The starting design is a 63-residue minibinder that lays two helices against its target, a TIGR03668 family PPOX class F420-dependent oxidoreductase from the Terrabacteria group.

Target sequence: MPTLAPEEARRRFASATVAYLATLRADGTAALVPIVFEVIGDRVVSLIDPKPKRTPELARLRHIARDPRVALLVDHYEDDWELLWWARAEGVARVVGEGPEREEAMRRLRSKYPQYEALDDPFGDAIVVQVARWSGWSAS

Starting binder: DKSEKKKMKKMFKKMFKMFVEFMKEMKEKAMDSGDEDEEDEVSAMFTFMMVIFHKIYKKLFGQ

Backbone model:
Amino acid sequence: MPTLAPEEARRRFASATVAYLATLRADGTAALVPIVFEVIGDRVVSLIDPKPKRTPELARLRHIARDPRVALLVDHYEDDWELLWWARAEGVARVVGEGPEREEAMRRLRSKYPQYEALDDPFGDAIVVQVARWSGWSAS
Amino acid sequence: DKSEKKKMKKMFKKMFKMFVEFMKEMKEKAMDSGDEDEEDEVSAMFTFMMVIFHKIYKKLFGQ
Repeated sequence: MPTLAPEEARRRFASATVAYLATLRADGTAALVPIVFEVIGDRVVSLIDPKPKRTPELARLRHIARDPRVALLVDHYEDDWELLWWARAEGVARVVGEGPEREEAMRRLRSKYPQYEALDDPFGDAIVVQVARWSGWSAS
Repeated sequence: DKSEKKKMKKMFKKMFKMFVEFMKEMKEKAMDSGDEDEEDEVSAMFTFMMVIFHKIYKKLFGQ
């Protein structure tokens, strides 16, 4: 069964440790970076790593501010090709400063990546992707 | 050896904190360059090191 149902795609997406975030540059080309992340309902959240003391904004934030459309991909690759799969989230991103939503993202990220417990202060703002479409594929 | 594990966890936390501070400096330098590729390289380094720290944490202190 090669195409994953949306709920299964979401579950597999949530199981990954790293995702690859695509944002749109001003010239319409894609920028791709790996991120650590968490899934909360139909949102994918990450923290700005680490928050710079100075502005201007990071390139990734500038891309989102201009055009919030994003896609994220996770995959599972191993030598047993019957176990291969990937999952994708497509939606719109927003940058969230201090407040309850950022605090929720931070709590969830600290739970998923326990090394965060060493830090008292959050890195920076959160990037929150509201997912409009979950999709994916599996070899079996 | 509970005492050894507590010492190791404190050392791990110190190392992670130092890594994060180092990455803050690298990020500032990349942003000062005006080069988007340098920002992406620093971000990727941070992300993959987060994965490495995650694996080490689970191996040493996880179930």

Helix 1 runs from target Gln115 and Glu117 to the target loop spanning Asp49 to Arg54. Helix 2 returns from target Ala59, across Pro34, toward Tyr113. Nothing here is measured: both structures and outcomes are computed predictions. Each mutant is built on the incumbent, meaning the best design so far.

## Mutant 1: V51A

Carrying V51A, the binder is predicted to bind better than the starting design. Val51 on helix 2 rests against target Thr17, whereas alanine only grazes Thr17 and Val18. The smaller side chain may let its neighbours settle closer, since binder Phe16, Thr47 and Met50 gain contacts with target Tyr116, Val18 and Tyr113, respectively. V51A is carried forward.

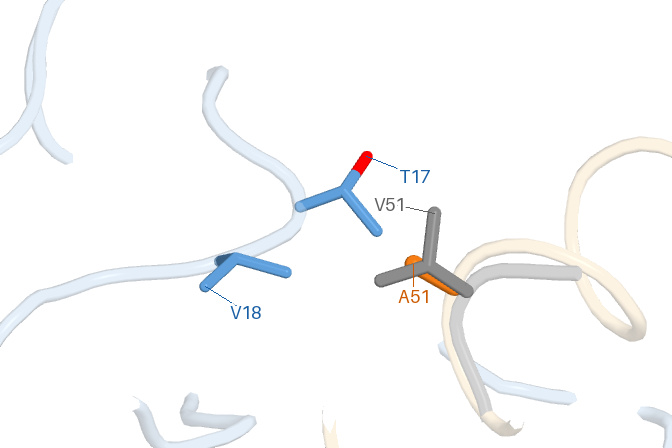
V51A beside target Thr17 and Val18, with the old side chain gray, the new one orange and target residues blue. The close-ups each come from a single predicted structure, whose polar contacts are dashed; the text goes by what most predictions agree on, which may be fewer bonds.

## Mutant 2: K27M

K27M produces modelled binding about equivalent to the incumbent's. Lys27 on helix 1 hydrogen-bonds to the target backbone at Asp49 and Pro50. Methionine trades those bonds for packing against target Pro50 and Pro52 while keeping Leu58, apparently an even exchange. The incumbent stays.

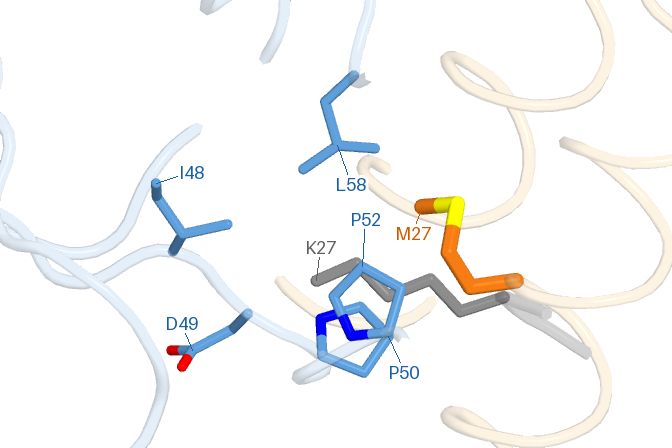
K27M with target Asp49, Pro50, Pro52 and Leu58.

## Mutant 3: K9Y+K27I+T47M

What K9Y+K27I+T47M produces is much weaker predicted binding. Binder Tyr9 replaces a salt bridge to target Glu117 with a hydrogen bond, and Ile27 gives up lysine's backbone bonds. On helix 2, Met47 loses threonine's hydrogen bond to the backbone of target Pro34. That loss is a plausible culprit, but it is not isolated.

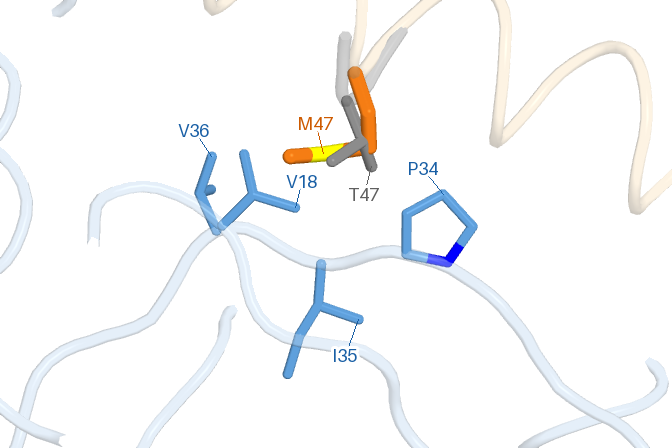
T47M with target Val18, Pro34, Ile35 and Val36.

## Mutant 4: K27I+E36Y

The K27I+E36Y mutant's affinity is estimated to be lower than the incumbent's. Glu36, early in helix 2, forms a salt bridge with target Arg25, hydrogen-bonds to His63 and touches Ala59. Tyrosine exchanges all this for contact with target Pro56, while binder Ile27 reaches only target Pro52.

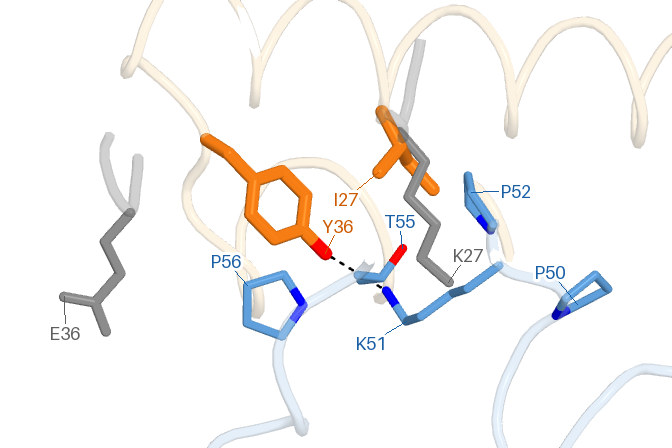
E36Y and K27I near target Pro50, Pro52 and Pro56, with the old binder laid onto the new pose.

## Mutant 5: V20Y+F46I+T47L

With V20Y+F46I+T47L, the binder is predicted to be severely impaired relative to the incumbent. It cannot be placed reliably, so its new contacts are unknown. Beforehand, binder Val20 meets target Leu119, Phe46 covers target Asp49 and Pro50, and Thr47 bonds to target Pro34. Disturbing these patches together may remove too much support.

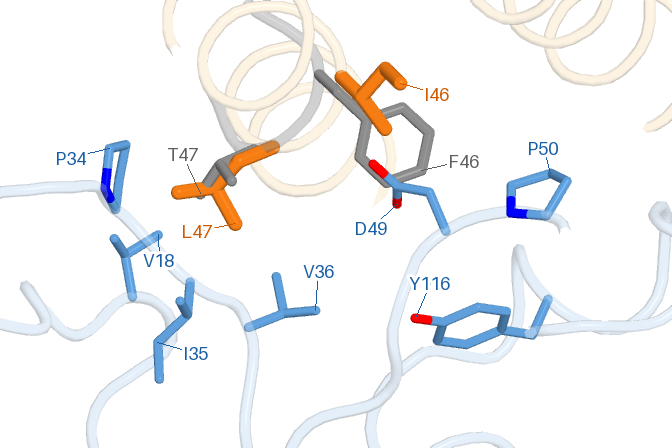
T47L and F46I with target Pro34, Ile35, Asp49 and Pro50.

## Mutant 6: K17M+F46L

Compared with the incumbent, K17M+F46L gives far looser computed binding. Both positions keep their partners: target Ala118 for Met17, and target Asp49 and Pro50 for Leu46. Elsewhere, the binder gains polar contacts to Asp49, but loses backbone hydrogen bonds to target Pro50 and Lys112, along with Met50's packing against target Tyr113.

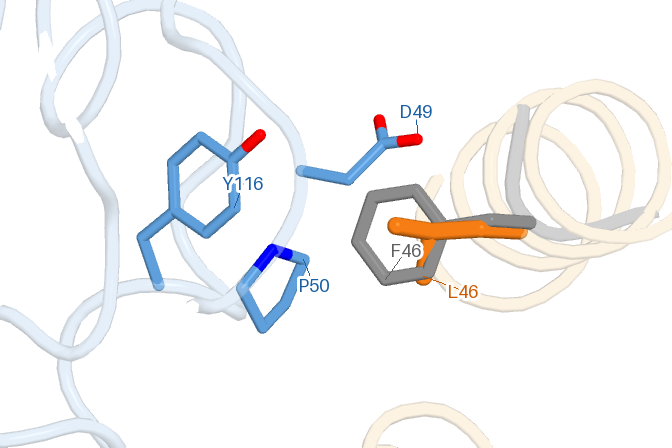
F46L in the double mutant, with target Asp49, Pro50 and Tyr116.

## Mutant 7: F46L

F46L alone produces much weaker predicted binding than the incumbent shows. The contacts shift just as in the previous mutant, so the damage does not require K17M. Leucine still touches target Asp49 and Pro50, which suggests that the broad aromatic face of binder Phe46 seats the helix in a way a branched side chain cannot.

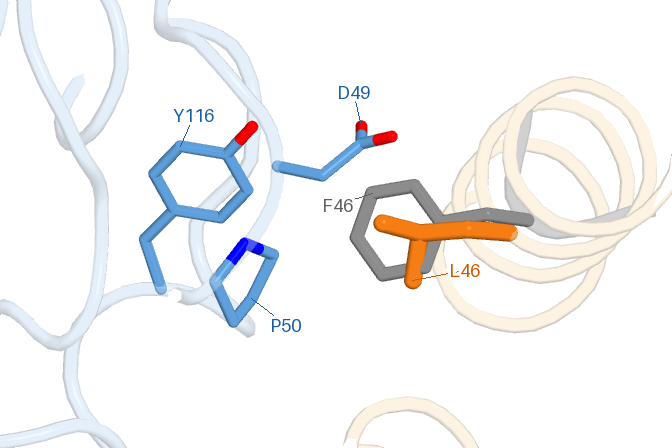
F46L with target Asp49, Pro50 and Tyr116.

## Mutant 8: M31L+A51D

Estimated affinity for M31L+A51D is far below the incumbent's, and no dependable pose emerges. In the incumbent, binder Met31 lies along target Pro56, Glu57 and Leu58, and Ala51 sits near target Thr17 and Val18. Burying an aspartate there could be costly, although M31L may contribute too.

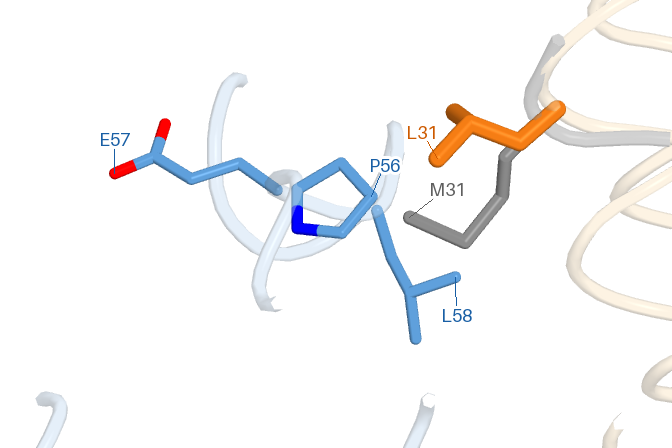
M31L with target Pro56, Glu57 and Leu58, the mutant laid onto the earlier design's pose.

## Mutant 9: E36Y

Carrying only E36Y, the binder is predicted to bind far worse than the incumbent. Tyrosine merely brushes target Pro56, and the links to target Arg25 and His63 vanish again, so this basic patch appears to want a carboxylate. The contacts do not explain why the penalty is smaller alongside K27I.

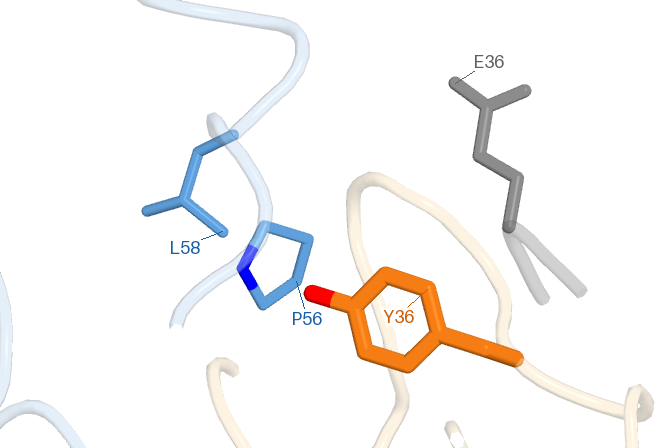
E36Y near target Pro56 and Leu58, with the old binder laid onto the new pose.

## Mutant 10: T47M+H54Y

T47M+H54Y produces much looser modelled binding than the incumbent's. Binder Met47 reaches target Val36 but drops the hydrogen bond to Pro34. Further along helix 2, Tyr54 meets target Pro114, abandoning histidine's contacts with Thr17 and Tyr113 and its bond to the Lys112 backbone. Extra bulk seems a poor replacement for these backbone bonds, though the two effects cannot be separated.

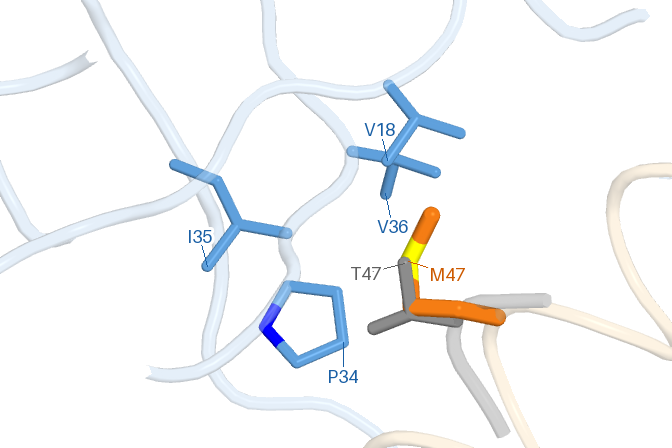
T47M beside target Val18, Pro34, Ile35 and Val36.

## Mutant 11: F12I+K27H+F46K

What F12I+K27H+F46K yields is weaker predicted binding. Binder Ile12 loses the contact that phenylalanine makes with target Gln115. Binder His27 and Lys46 both engage target Asp49, by a hydrogen bond and a salt bridge respectively, but Glu28 loses its salt bridge to target Arg54. The new polar contacts apparently cannot make up the difference.

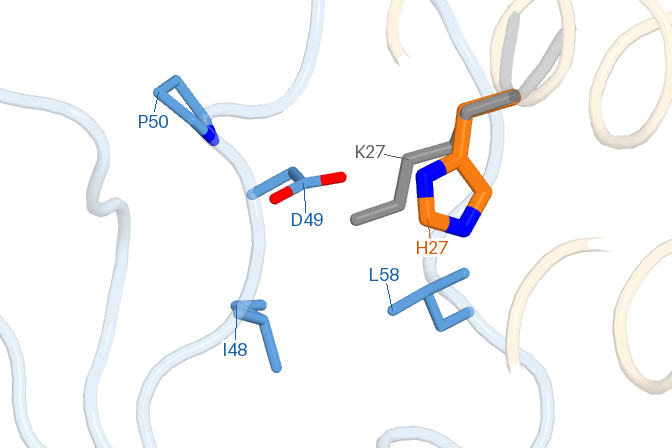
K27H with target Asp49, Pro50 and Leu58.

## Mutant 12: V20L+M23Q+D32N

The affinity of V20L+M23Q+D32N is estimated to be lower than the incumbent's. On helix 1, Leu20 still meets target Leu119, Gln23 loses a faint contact with target Pro50, and neutral Asn32 cannot keep the salt bridge to target Arg54. The missing charge is a reasonable suspect, though untested alone.

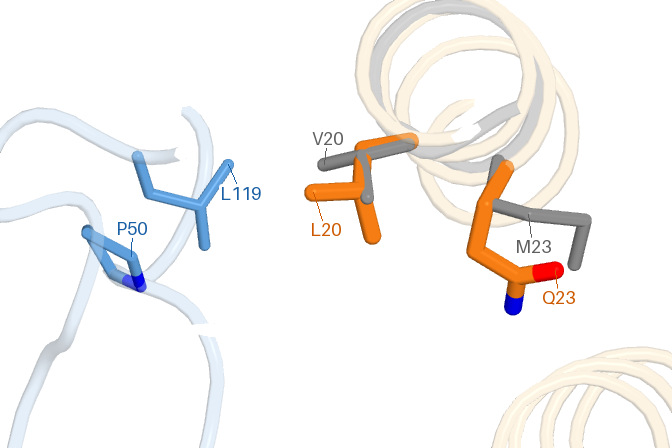
V20L and M23Q with target Pro50 and Leu119.

## Mutant 13: F48Y

With F48Y, predicted binding is essentially unchanged from the incumbent. The ring on helix 2 stays against target Pro34, while packing with target Tyr20 becomes a hydrogen bond. Either aromatic residue seems to serve, and Phe48 is retained.

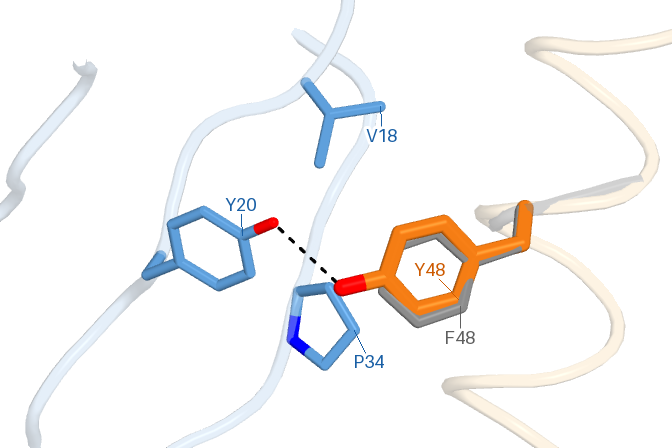
F48Y with target Val18, Tyr20 and Pro34.

## Mutant 14: F12Y+K13D

Against the incumbent, F12Y+K13D produces tighter computed binding. On helix 1, Tyr12 keeps a ring against target Gln115, and Asp13 still touches target Ala118 but loses lysine's salt bridge to Glu117. These contacts do not explain the gain, and neither substitution can claim it alone. Both are carried forward.

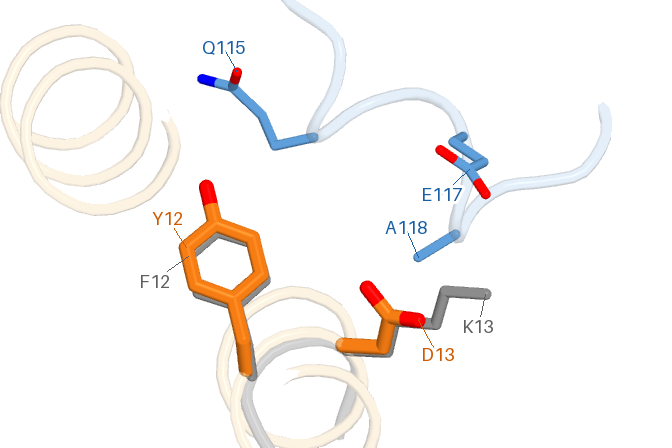
K13D and F12Y with target Gln115, Glu117 and Ala118.

## Mutant 15: M31K+D40S

M31K+D40S is expected to weaken binding to the target. Binder Met31 lies against target Pro52, Glu57 and Leu58, whereas lysine finds only Pro56. Binder Ser40 also loses aspartate's contact with target Val33. Reduced packing at either site could account for the drop.

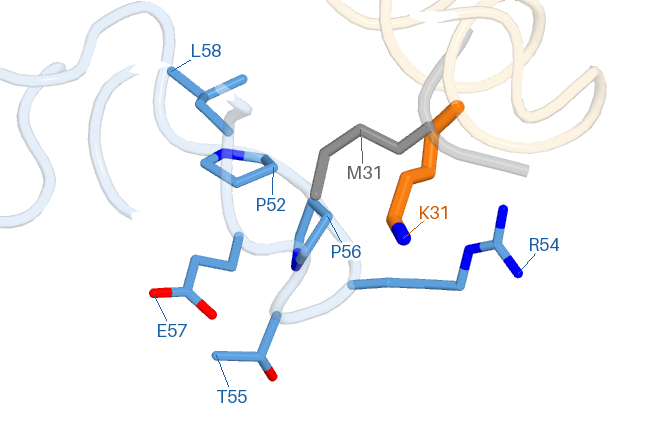
M31K with target Pro52, Pro56, Glu57 and Leu58.

## Mutant 16: M23F+F46H+H54G

The M23F+F46H+H54G mutant has a lower estimated affinity than the incumbent. Binder Phe23 and His46 both let go of target Pro50, with His46 just skimming Asp49. Having no side chain, binder Gly54 forfeits target Thr17, Tyr113 and the Lys112 backbone bond. Any of these losses could matter.

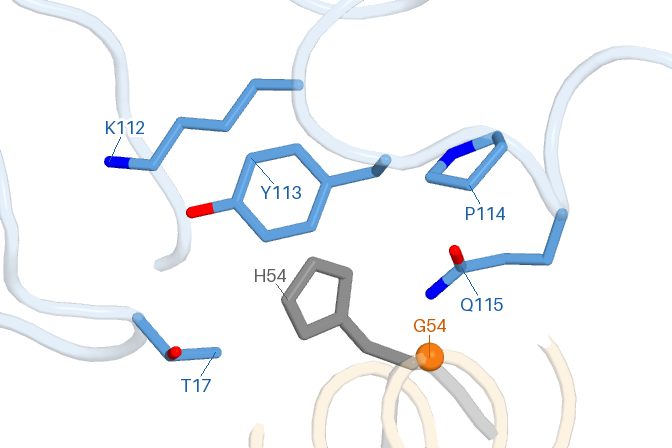
H54G with target Thr17, Lys112, Tyr113 and Gln115.

## Mutant 17: M31N+F48Y+M50W

Carrying M31N+F48Y+M50W, the binder is predicted to bind less well than the incumbent. Binder Trp50 extends to target Val36 and Leu119, but Asn31 touches only target Pro56, and the backbone bonds to target Pro50 and Lys112 disappear. F48Y is about neutral in mutant 13, so suspicion falls on the other two substitutions.

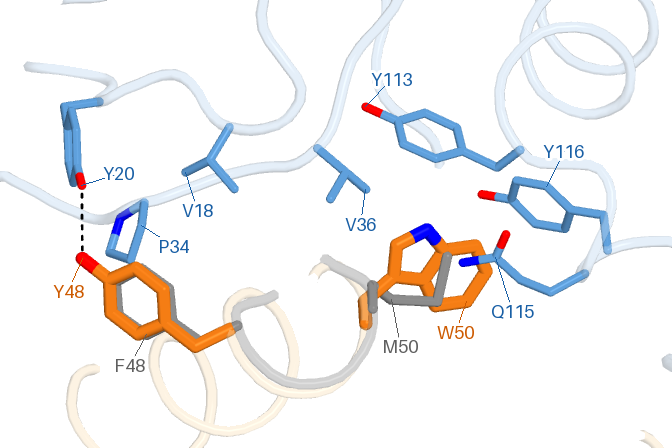
M50W and F48Y with target Tyr20, Pro34, Val36, Tyr113 and Tyr116.

## Mutant 18: K27Q+S43A+H54Q

K27Q+S43A+H54Q produces tighter modelled binding than the incumbent's. Binder Gln54 preserves the contact with target Tyr113 and the Lys112 backbone bond, and adds a hydrogen bond to Thr17. Binder Gln27 rests on target Pro50, Ala43 remains marginal, and Met50 gains target Val36. The flexible amide at 54 may suit its polar partners, but it is not tested separately. All three substitutions are kept.

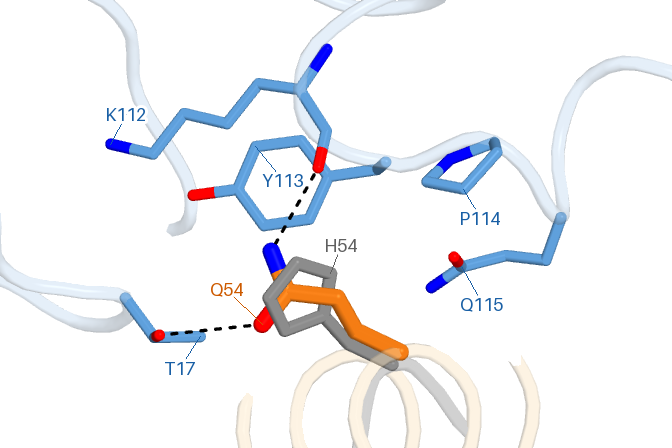
H54Q with target Thr17, Lys112 and Tyr113.

## Mutant 19: E28D+E39V+F48L

What E28D+E39V+F48L produces is weaker predicted binding. Binder Asp28 gains a salt bridge to target Arg54, but Val39 loses the bond to the backbone of target Ala59, and Leu48 no longer holds target Tyr20 or Pro34. Binder Glu36 also releases target Arg25 and His63. Together these losses probably outweigh the gains.

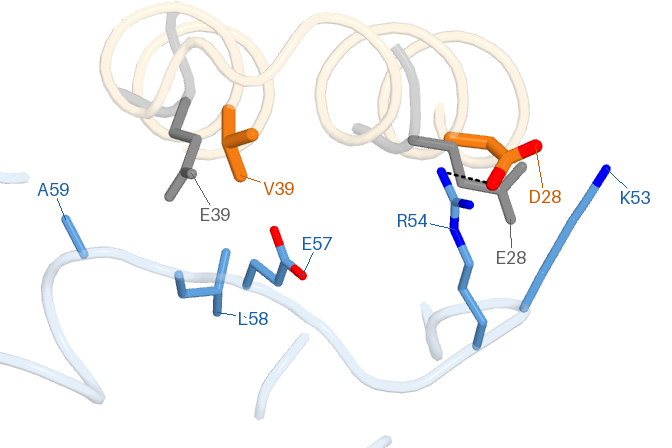
E39V and E28D with target Lys53, Arg54, Leu58 and Ala59.

## The final design and what the target wants

The best design is mutant 18, which carries F12Y+K13D+K27Q+S43A+V51A+H54Q. It is predicted to bind far better than the start, with a confidently modelled interface.

Final binder: DKSEKKKMKKMYDKMFKMFVEFMKEMQEKAMDSGDEDEEDEVAAMFTFMMAIFQKIYKKLFGQ

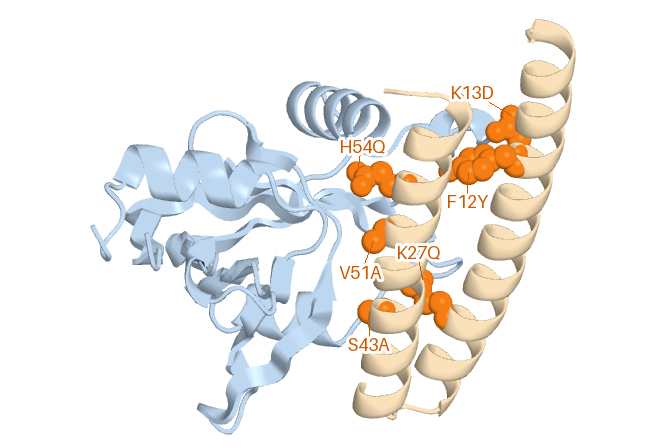
The final complex, with the target pale blue, the binder pale orange and side chains that differ from the start as orange spheres.

The predictions favor an interface carried largely by helix 2. Single substitutions give the clearest guidance: keep phenylalanine at binder position 46 over target Asp49 and Pro50, keep glutamate at 36 facing target Arg25 and His63, and use a small residue such as alanine at 51. Position 48 accepts either phenylalanine or tyrosine.

Combined substitutions point more tentatively to threonine at binder position 47 and glutamine at 54, both bonding to target backbone. On helix 1 they suggest an aromatic ring at 12, methionine at 31 against target Leu58, and an acid at 32 for target Arg54, while position 27 need not be charged. The predictions argue against leucine at 46 and tyrosine at 36, and less directly against bulk at 47 or a charge at 51.